User: The target is YALI0E09427p from Yarrowia.

Target sequence: MTITDLHSLGEFEEAIKSEELTVIKFSTKTCIPCKMIAPVYEKYSKAYKGAKYYNCDSEELVEVASMVPVSSVPTFALYKNGEIVLIVSGNGADPRKLRSGIRKYAAKDETKKPRPVTNGIKKRRRPKKIT

Starting minibinder: QSEEAKMRIKKRFEEILKKEGFDSDDKIELIQFLAEGAYDSGKFSEEELVELFKQYVKQVIEKEKNQ

Predicted complex (target, then binder):
Amino acid sequence: MTITDLHSLGEFEEAIKSEELTVIKFSTKTCIPCKMIAPVYEKYSKAYKGAKYYNCDSEELVEVASMVPVSSVPTFALYKNGEIVLIVSGNGADPRKLRSGIRKYAAKDETKKPRPVTNGIKKRRRPKKIT
Amino acid sequence: QSEEAKMRIKKRFEEILKKEGFDSDDKIELIQFLAEGAYDSGKFSEEELVELFKQYVKQVIEKEKNQ
């Protein structure tokens, strides 16, 4: 999945209202730790499909940065349903804490992976229990 | 191999940190994890990562001087 750049307060407000996890990376153009962590962030965006991933330049979108708030870069803000569920910041923002947060709040992809076909055997579903 | 390059990057980062007085185990681990991921991405060469890290350390030193 690609990471989407936020260009306005309106886009930020729409992104954070999602029931699906919204992950926002706050950065600036001159931030060296932001450059180094960017590939790890991209890796996570491809590995954990149960979330939407965004970039926000905190110098371009000052009112957005103040709302979170962003006090240092990089900062990752994780939102669900318009509310912060986790902020990862300080000392270059630990990507291990980011991964753990994404894994915790992202919807699991309960994909319908094909099972190996068994010749001549029909699978039966168990009835759901009602309690 | 790429594993040898990552070990070299880790060592080079640790040497820079120790030289500048950044001797925290947590910071060393964080930088190692960043460097491995950045290198594996193919977006950065070993030399580019070392140069970026040197620039970062320089920025930290300048920030401390401009109190």

Model: Every structure and binding outcome here is a computed prediction, not a measurement.

User: If the binder carries serine 41 to alanine, does it bind more strongly?

Model: No, predicted binding stays about the same. Ser41, in the binder's second helix, rests against the target's Pro39. Alanine keeps that contact and adds the target's Val40, without a clear benefit, so the serine hydroxyl seems dispensable. The starting design remains the template, the best design so far.

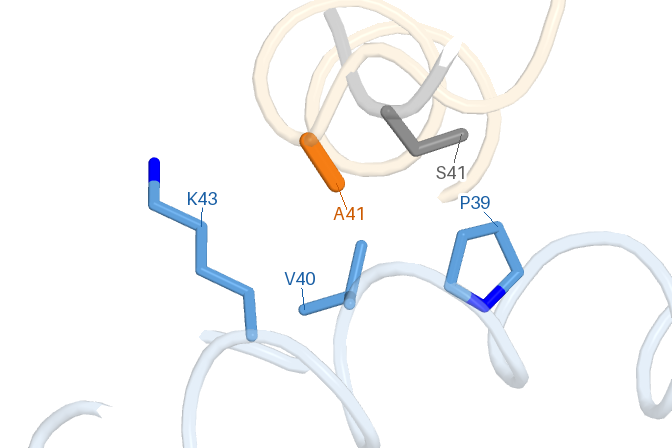
Serine 41 to alanine, with the old side chain gray, the new one orange, and target Pro39, Val40 and Lys43 blue. Only one of the repeated predictions is pictured each time, with dashes for its possible hydrogen bonds; the discussion ignores those that don't recur across predictions.

User: What do you expect from serine 41 to threonine?

Model: Probably stronger binding. Threonine still meets the target's Pro39, while the binder's Phe44 gains contact with target Lys35. The extra methyl group may fit this nonpolar spot more snugly than serine or alanine can. This variant becomes the template.

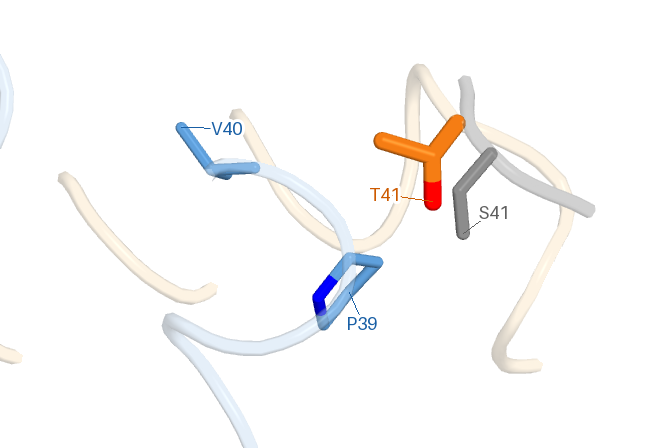
Serine 41 to threonine, beside target Pro39 and Val40.

User: True or false: leucine 34 to phenylalanine, with threonine 41 back to serine, strengthens binding.

Model: False; predicted binding gets far weaker. Leu34, in the binder's second helix, nestles among target Pro33, Met36, Ile37 and Pro95, and the variant cannot be placed reliably. Reverting position 41 gives up the last gain, but the starting design tolerates serine, so the bulky ring at 34 is probably the larger problem.

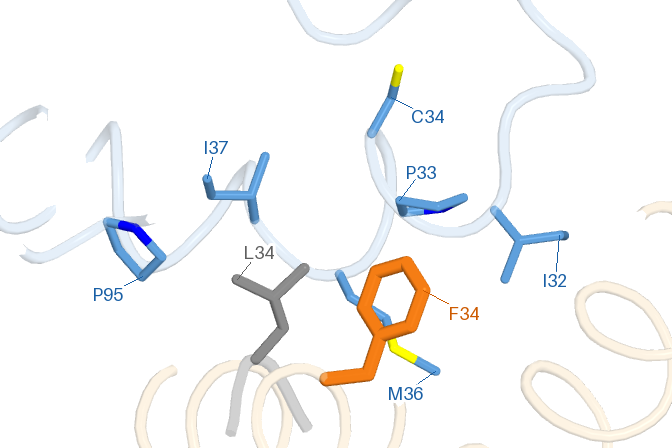
Leucine 34 to phenylalanine, overlaid on the earlier pose, with target Ile32, Pro33, Cys34, Met36, Ile37 and Pro95.

User: Is the binder worse than the template after lysine 27 to arginine?

Model: No, it is predicted to bind better. Lys27, in the binder's second helix, only grazes target Asn91, and arginine keeps the positive charge without finding a lasting partner. The contacts do not explain the gain. Arg27 joins Thr41 in the template.

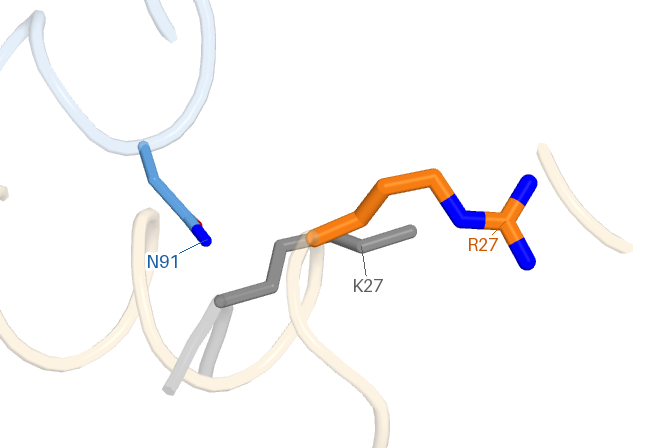
Lysine 27 to arginine, with target Asn91.

User: Would leucine 52 to histidine make binding stronger?

Model: No, it is expected to weaken greatly. Leu52, in the binder's third helix, lies against target Ile32 and Met36. Histidine merely brushes those residues and Lys35, and the binder's Leu49 loses its contact with target Met36. A flat, polar ring seems a poor replacement for leucine on this greasy surface.

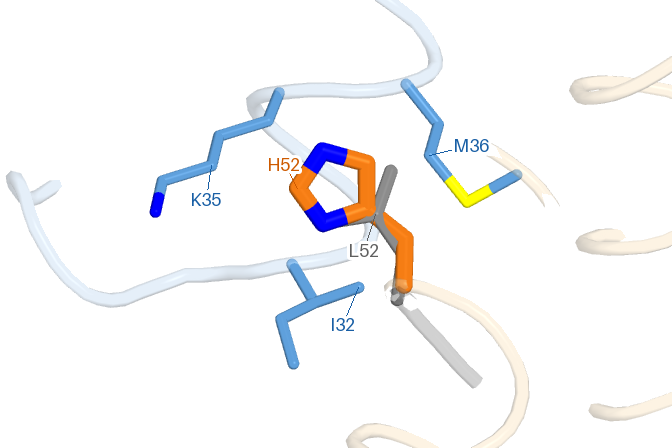
Leucine 52 to histidine, near target Ile32, Lys35 and Met36.

User: What should phenylalanine 44 to glutamine and leucine 52 to tyrosine do together?

Model: The prediction is much weaker binding. In the template, loop residue Phe44 covers target Lys35 and Pro39, while Leu52 meets target Ile32 and Met36. The variant has no dependable bound arrangement. Glutamine removes an aromatic surface and tyrosine may crowd its site, but this step cannot separate their effects.

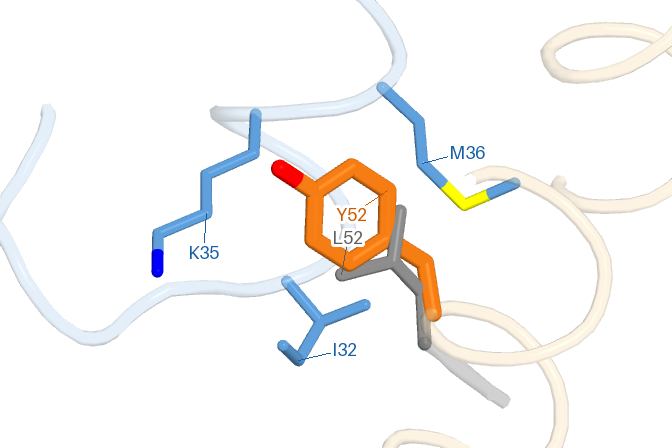
Leucine 52 to tyrosine, with target Ile32, Lys35 and Met36.

User: True or false: leucine 52 to alanine improves binding.

Model: False; modelled binding falls sharply. Alanine hardly reaches target Ile32 and Met36, and the binder's Gln59 loses its hydrogen bond to the backbone of target Thr30. Taken with histidine and tyrosine, this suggests that the position needs both leucine's size and its nonpolar character.

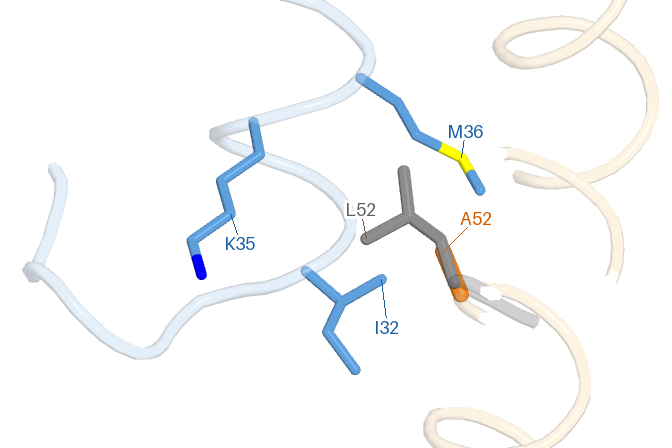
Leucine 52 to alanine, beside target Ile32, Lys35 and Met36.

User: Does glutamine 59 to isoleucine leave the binder worse than the template?

Model: Yes, far worse in the prediction. Gln59, in the binder's third helix, makes that hydrogen bond to target Thr30, which an isoleucine side chain cannot form. Losing the bond is a plausible cause, though the variant's placement is too uncertain to show new contacts.

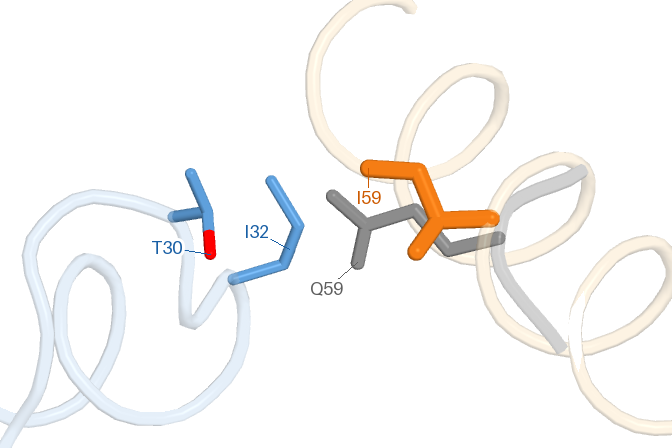
Glutamine 59 to isoleucine, overlaid on the earlier pose, with target Thr30 and Ile32.

User: If the binder carries aspartate 26 to proline and leucine 30 to asparagine, does binding get stronger?

Model: No, it is predicted to weaken. Both sit in the binder's second helix, facing a target loop. Asp26 leans on target Asn91, which proline only skims. Leu30 contacts target Ala93, whereas asparagine meets Asn91 instead. The binder's Phe44 also picks up target Met36. Proline may disturb the helix and asparagine offers less nonpolar surface, but either substitution could be responsible.

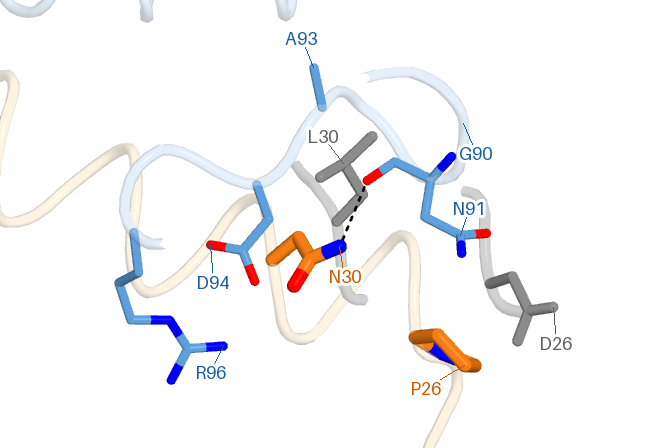
Aspartate 26 to proline and leucine 30 to asparagine, with target Gly90, Asn91, Ala93, Asp94 and Arg96.

User: What effect, if any, do you expect from alanine 38 to tryptophan?

Model: A large drop in predicted binding. Ala38, in the binder's second helix, sits directly against target Met36. With tryptophan, no trustworthy complex emerges. A space suited to a methyl group probably cannot take such a large ring system.

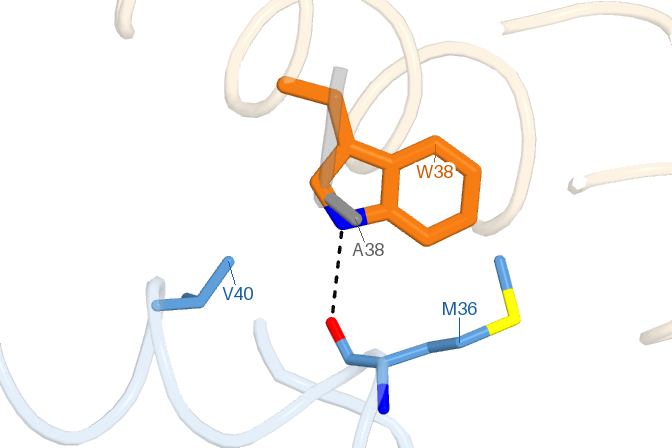
Alanine 38 to tryptophan, near target Met36 and Val40.

User: True or false: isoleucine 31 to lysine strengthens binding.

Model: False; computed binding is much weaker. Ile31, in the binder's second helix, presses on target Pro33 and Met36, while the lysine variant has no well-defined position on the target. Burying a charge against these nonpolar side chains is likely costly.

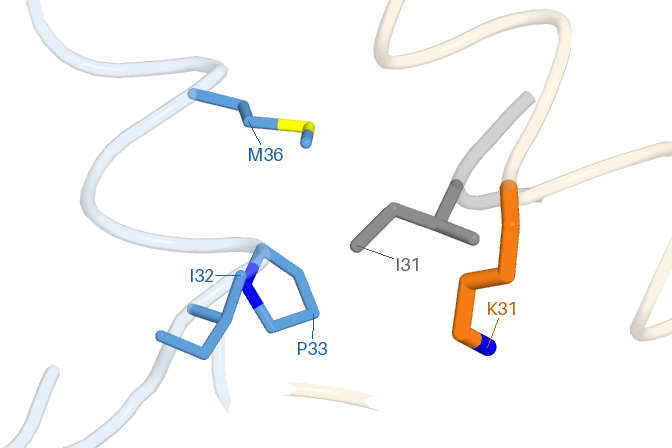
Isoleucine 31 to lysine, overlaid on the earlier pose, with target Ile32, Pro33 and Met36.

User: Is binding worse than the template's after phenylalanine 33 to glutamine and alanine 35 to arginine?

Model: Yes, it is predicted to be far worse. On the binder's second helix, Phe33 lies along target Asp94 and Arg96, and Ala35 touches target Met36. The variant's contacts cannot be assigned with confidence. Losing the ring could matter, as could forcing a long, charged side chain against methionine, but neither substitution is tested alone.

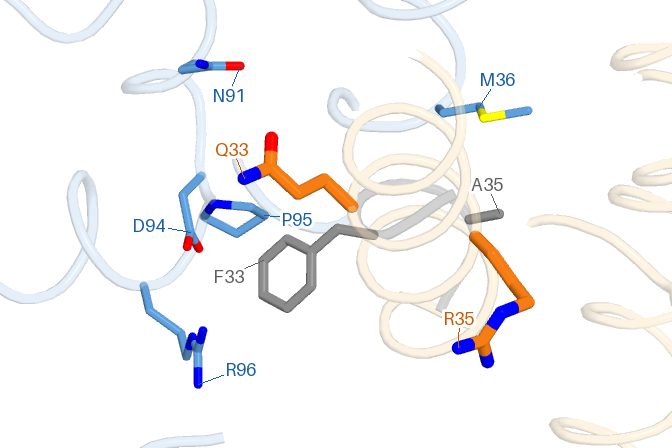
Phenylalanine 33 to glutamine and alanine 35 to arginine, overlaid on the earlier pose, with target Met36, Asn91, Asp94, Pro95 and Arg96.

User: Would the binder hold on more strongly with leucine 34 to aspartate?

Model: No, predicted binding weakens greatly. Leucine's contacts with target Pro33, Met36, Ile37 and Pro95 give way to contact with Gly92. The binder's Phe44 also trades target Lys35 for Met36, and its Leu49 loses Met36. A short, charged side chain appears unable to fill this hydrophobic hollow.

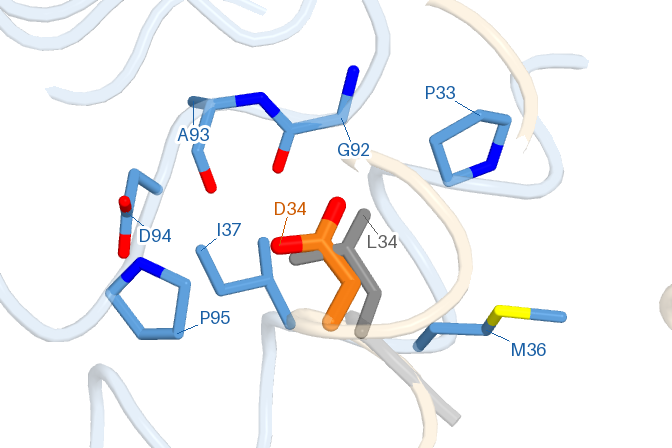
Leucine 34 to aspartate, with target Pro33, Met36, Ile37, Gly92, Ala93, Asp94 and Pro95.

User: What is phenylalanine 53 to tyrosine likely to do?

Model: It is expected to weaken binding severely. Phe53, in the binder's third helix, scarcely reaches target Met36. Tyrosine makes fuller contact there, but the hydrogen bond from binder Gln59 to target Thr30 disappears. Accommodating the added hydroxyl may shift the helix, so closer contact in one place can come at a cost elsewhere.

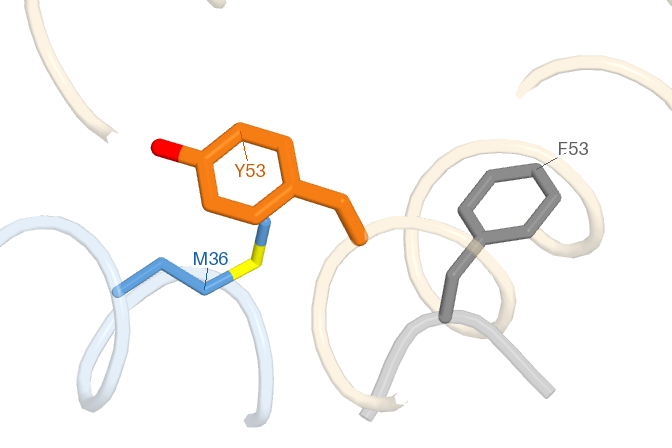
Phenylalanine 53 to tyrosine, beside target Met36.

User: True or false: leucine 34 to isoleucine with glycine 37 to phenylalanine strengthens binding.

Model: True, predicted binding improves. Isoleucine keeps target Met36, Ile37 and Pro95 but lets go of Pro33. Gly37, also in the binder's second helix, only brushes target Val40, whereas phenylalanine settles against Val40, Pro95 and Arg96. The binder's Phe44 exchanges target Lys35 for Met36. The ring plausibly fills vacant space while isoleucine preserves the aliphatic fit, though the credit belongs to the pair. Both enter the template.

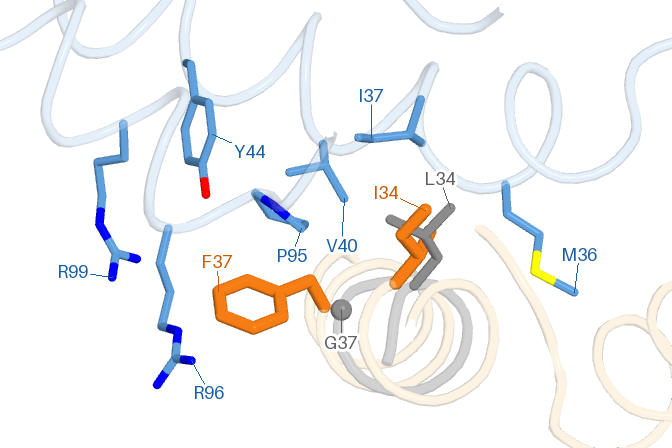
Leucine 34 to isoleucine and glycine 37 to phenylalanine, with target Met36, Ile37, Val40, Tyr44, Pro95, Arg96 and Arg99.

User: Is the binder worse than this template after phenylalanine 44 to tryptophan?

Model: No, it is predicted to bind about the same. The binder's Phe44 rests on target Met36 and Pro39. Tryptophan keeps both, reaches target Lys35 and donates a hydrogen bond to the Met36 backbone. These additions bring no clear gain, for reasons the contacts do not reveal, and the template keeps phenylalanine.

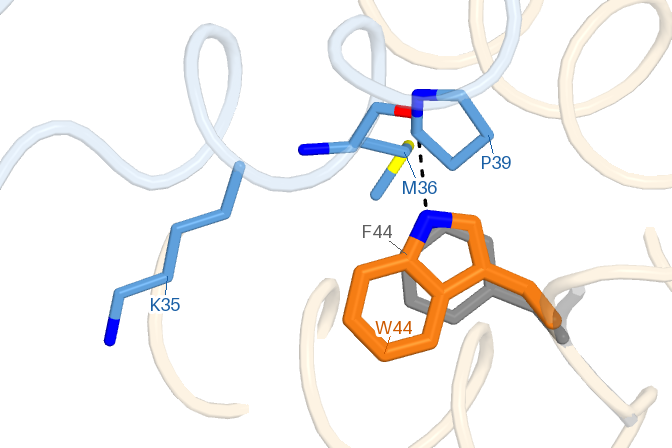
Phenylalanine 44 to tryptophan, with target Lys35, Met36 and Pro39.

User: Which design comes out best overall?

Model: The template combining lysine 27 to arginine, leucine 34 to isoleucine, glycine 37 to phenylalanine and serine 41 to threonine. It is predicted to bind far better than the starting design, and its interface is modelled with confidence.

Final sequence: QSEEAKMRIKKRFEEILKKEGFDSDDRIELIQFIAEFAYDTGKFSEEELVELFKQYVKQVIEKEKNQ

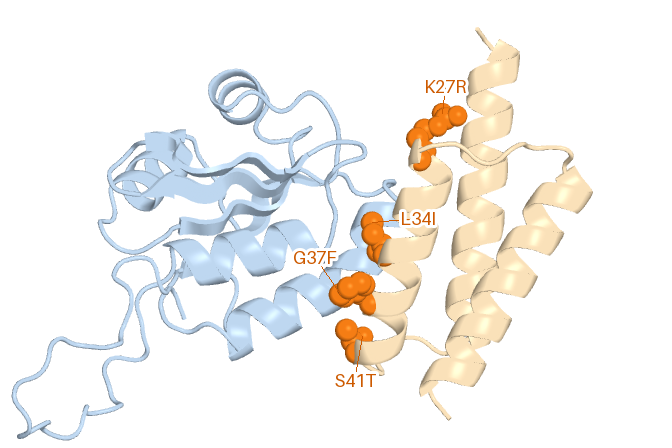
The whole final complex, with the target pale blue, the binder pale orange, and side chains that differ from the start as orange spheres.

User: What does this target want from a binder?

Model: The predictions favor closely fitted nonpolar side chains over the target's helical surface from Ile32 to Val40, especially Met36, and over nearby Pro95. On the binder, that means medium aliphatic residues at 31, 34 and 52, a small residue at 38, and phenylalanine at 37 paired with isoleucine at 34.

Around that core, they favor threonine at binder position 41 and an aromatic ring at 44, both against target Pro39, and glutamine at 59 to bond with the backbone of target Thr30. Arginine is preferred to lysine at binder position 27, without an evident contact to explain it. The binder's Asp26, Leu30, Phe33 and Ala35 look worth keeping, although that evidence comes only from paired substitutions.

The predictions disfavor charge at binder positions 31 and 34, large rings at 34 and 38, a smaller or more polar residue at 52, and a hydroxyl on the ring at 53. Extra bulk appears useful where the interface leaves a gap, and costly where the fit is already close.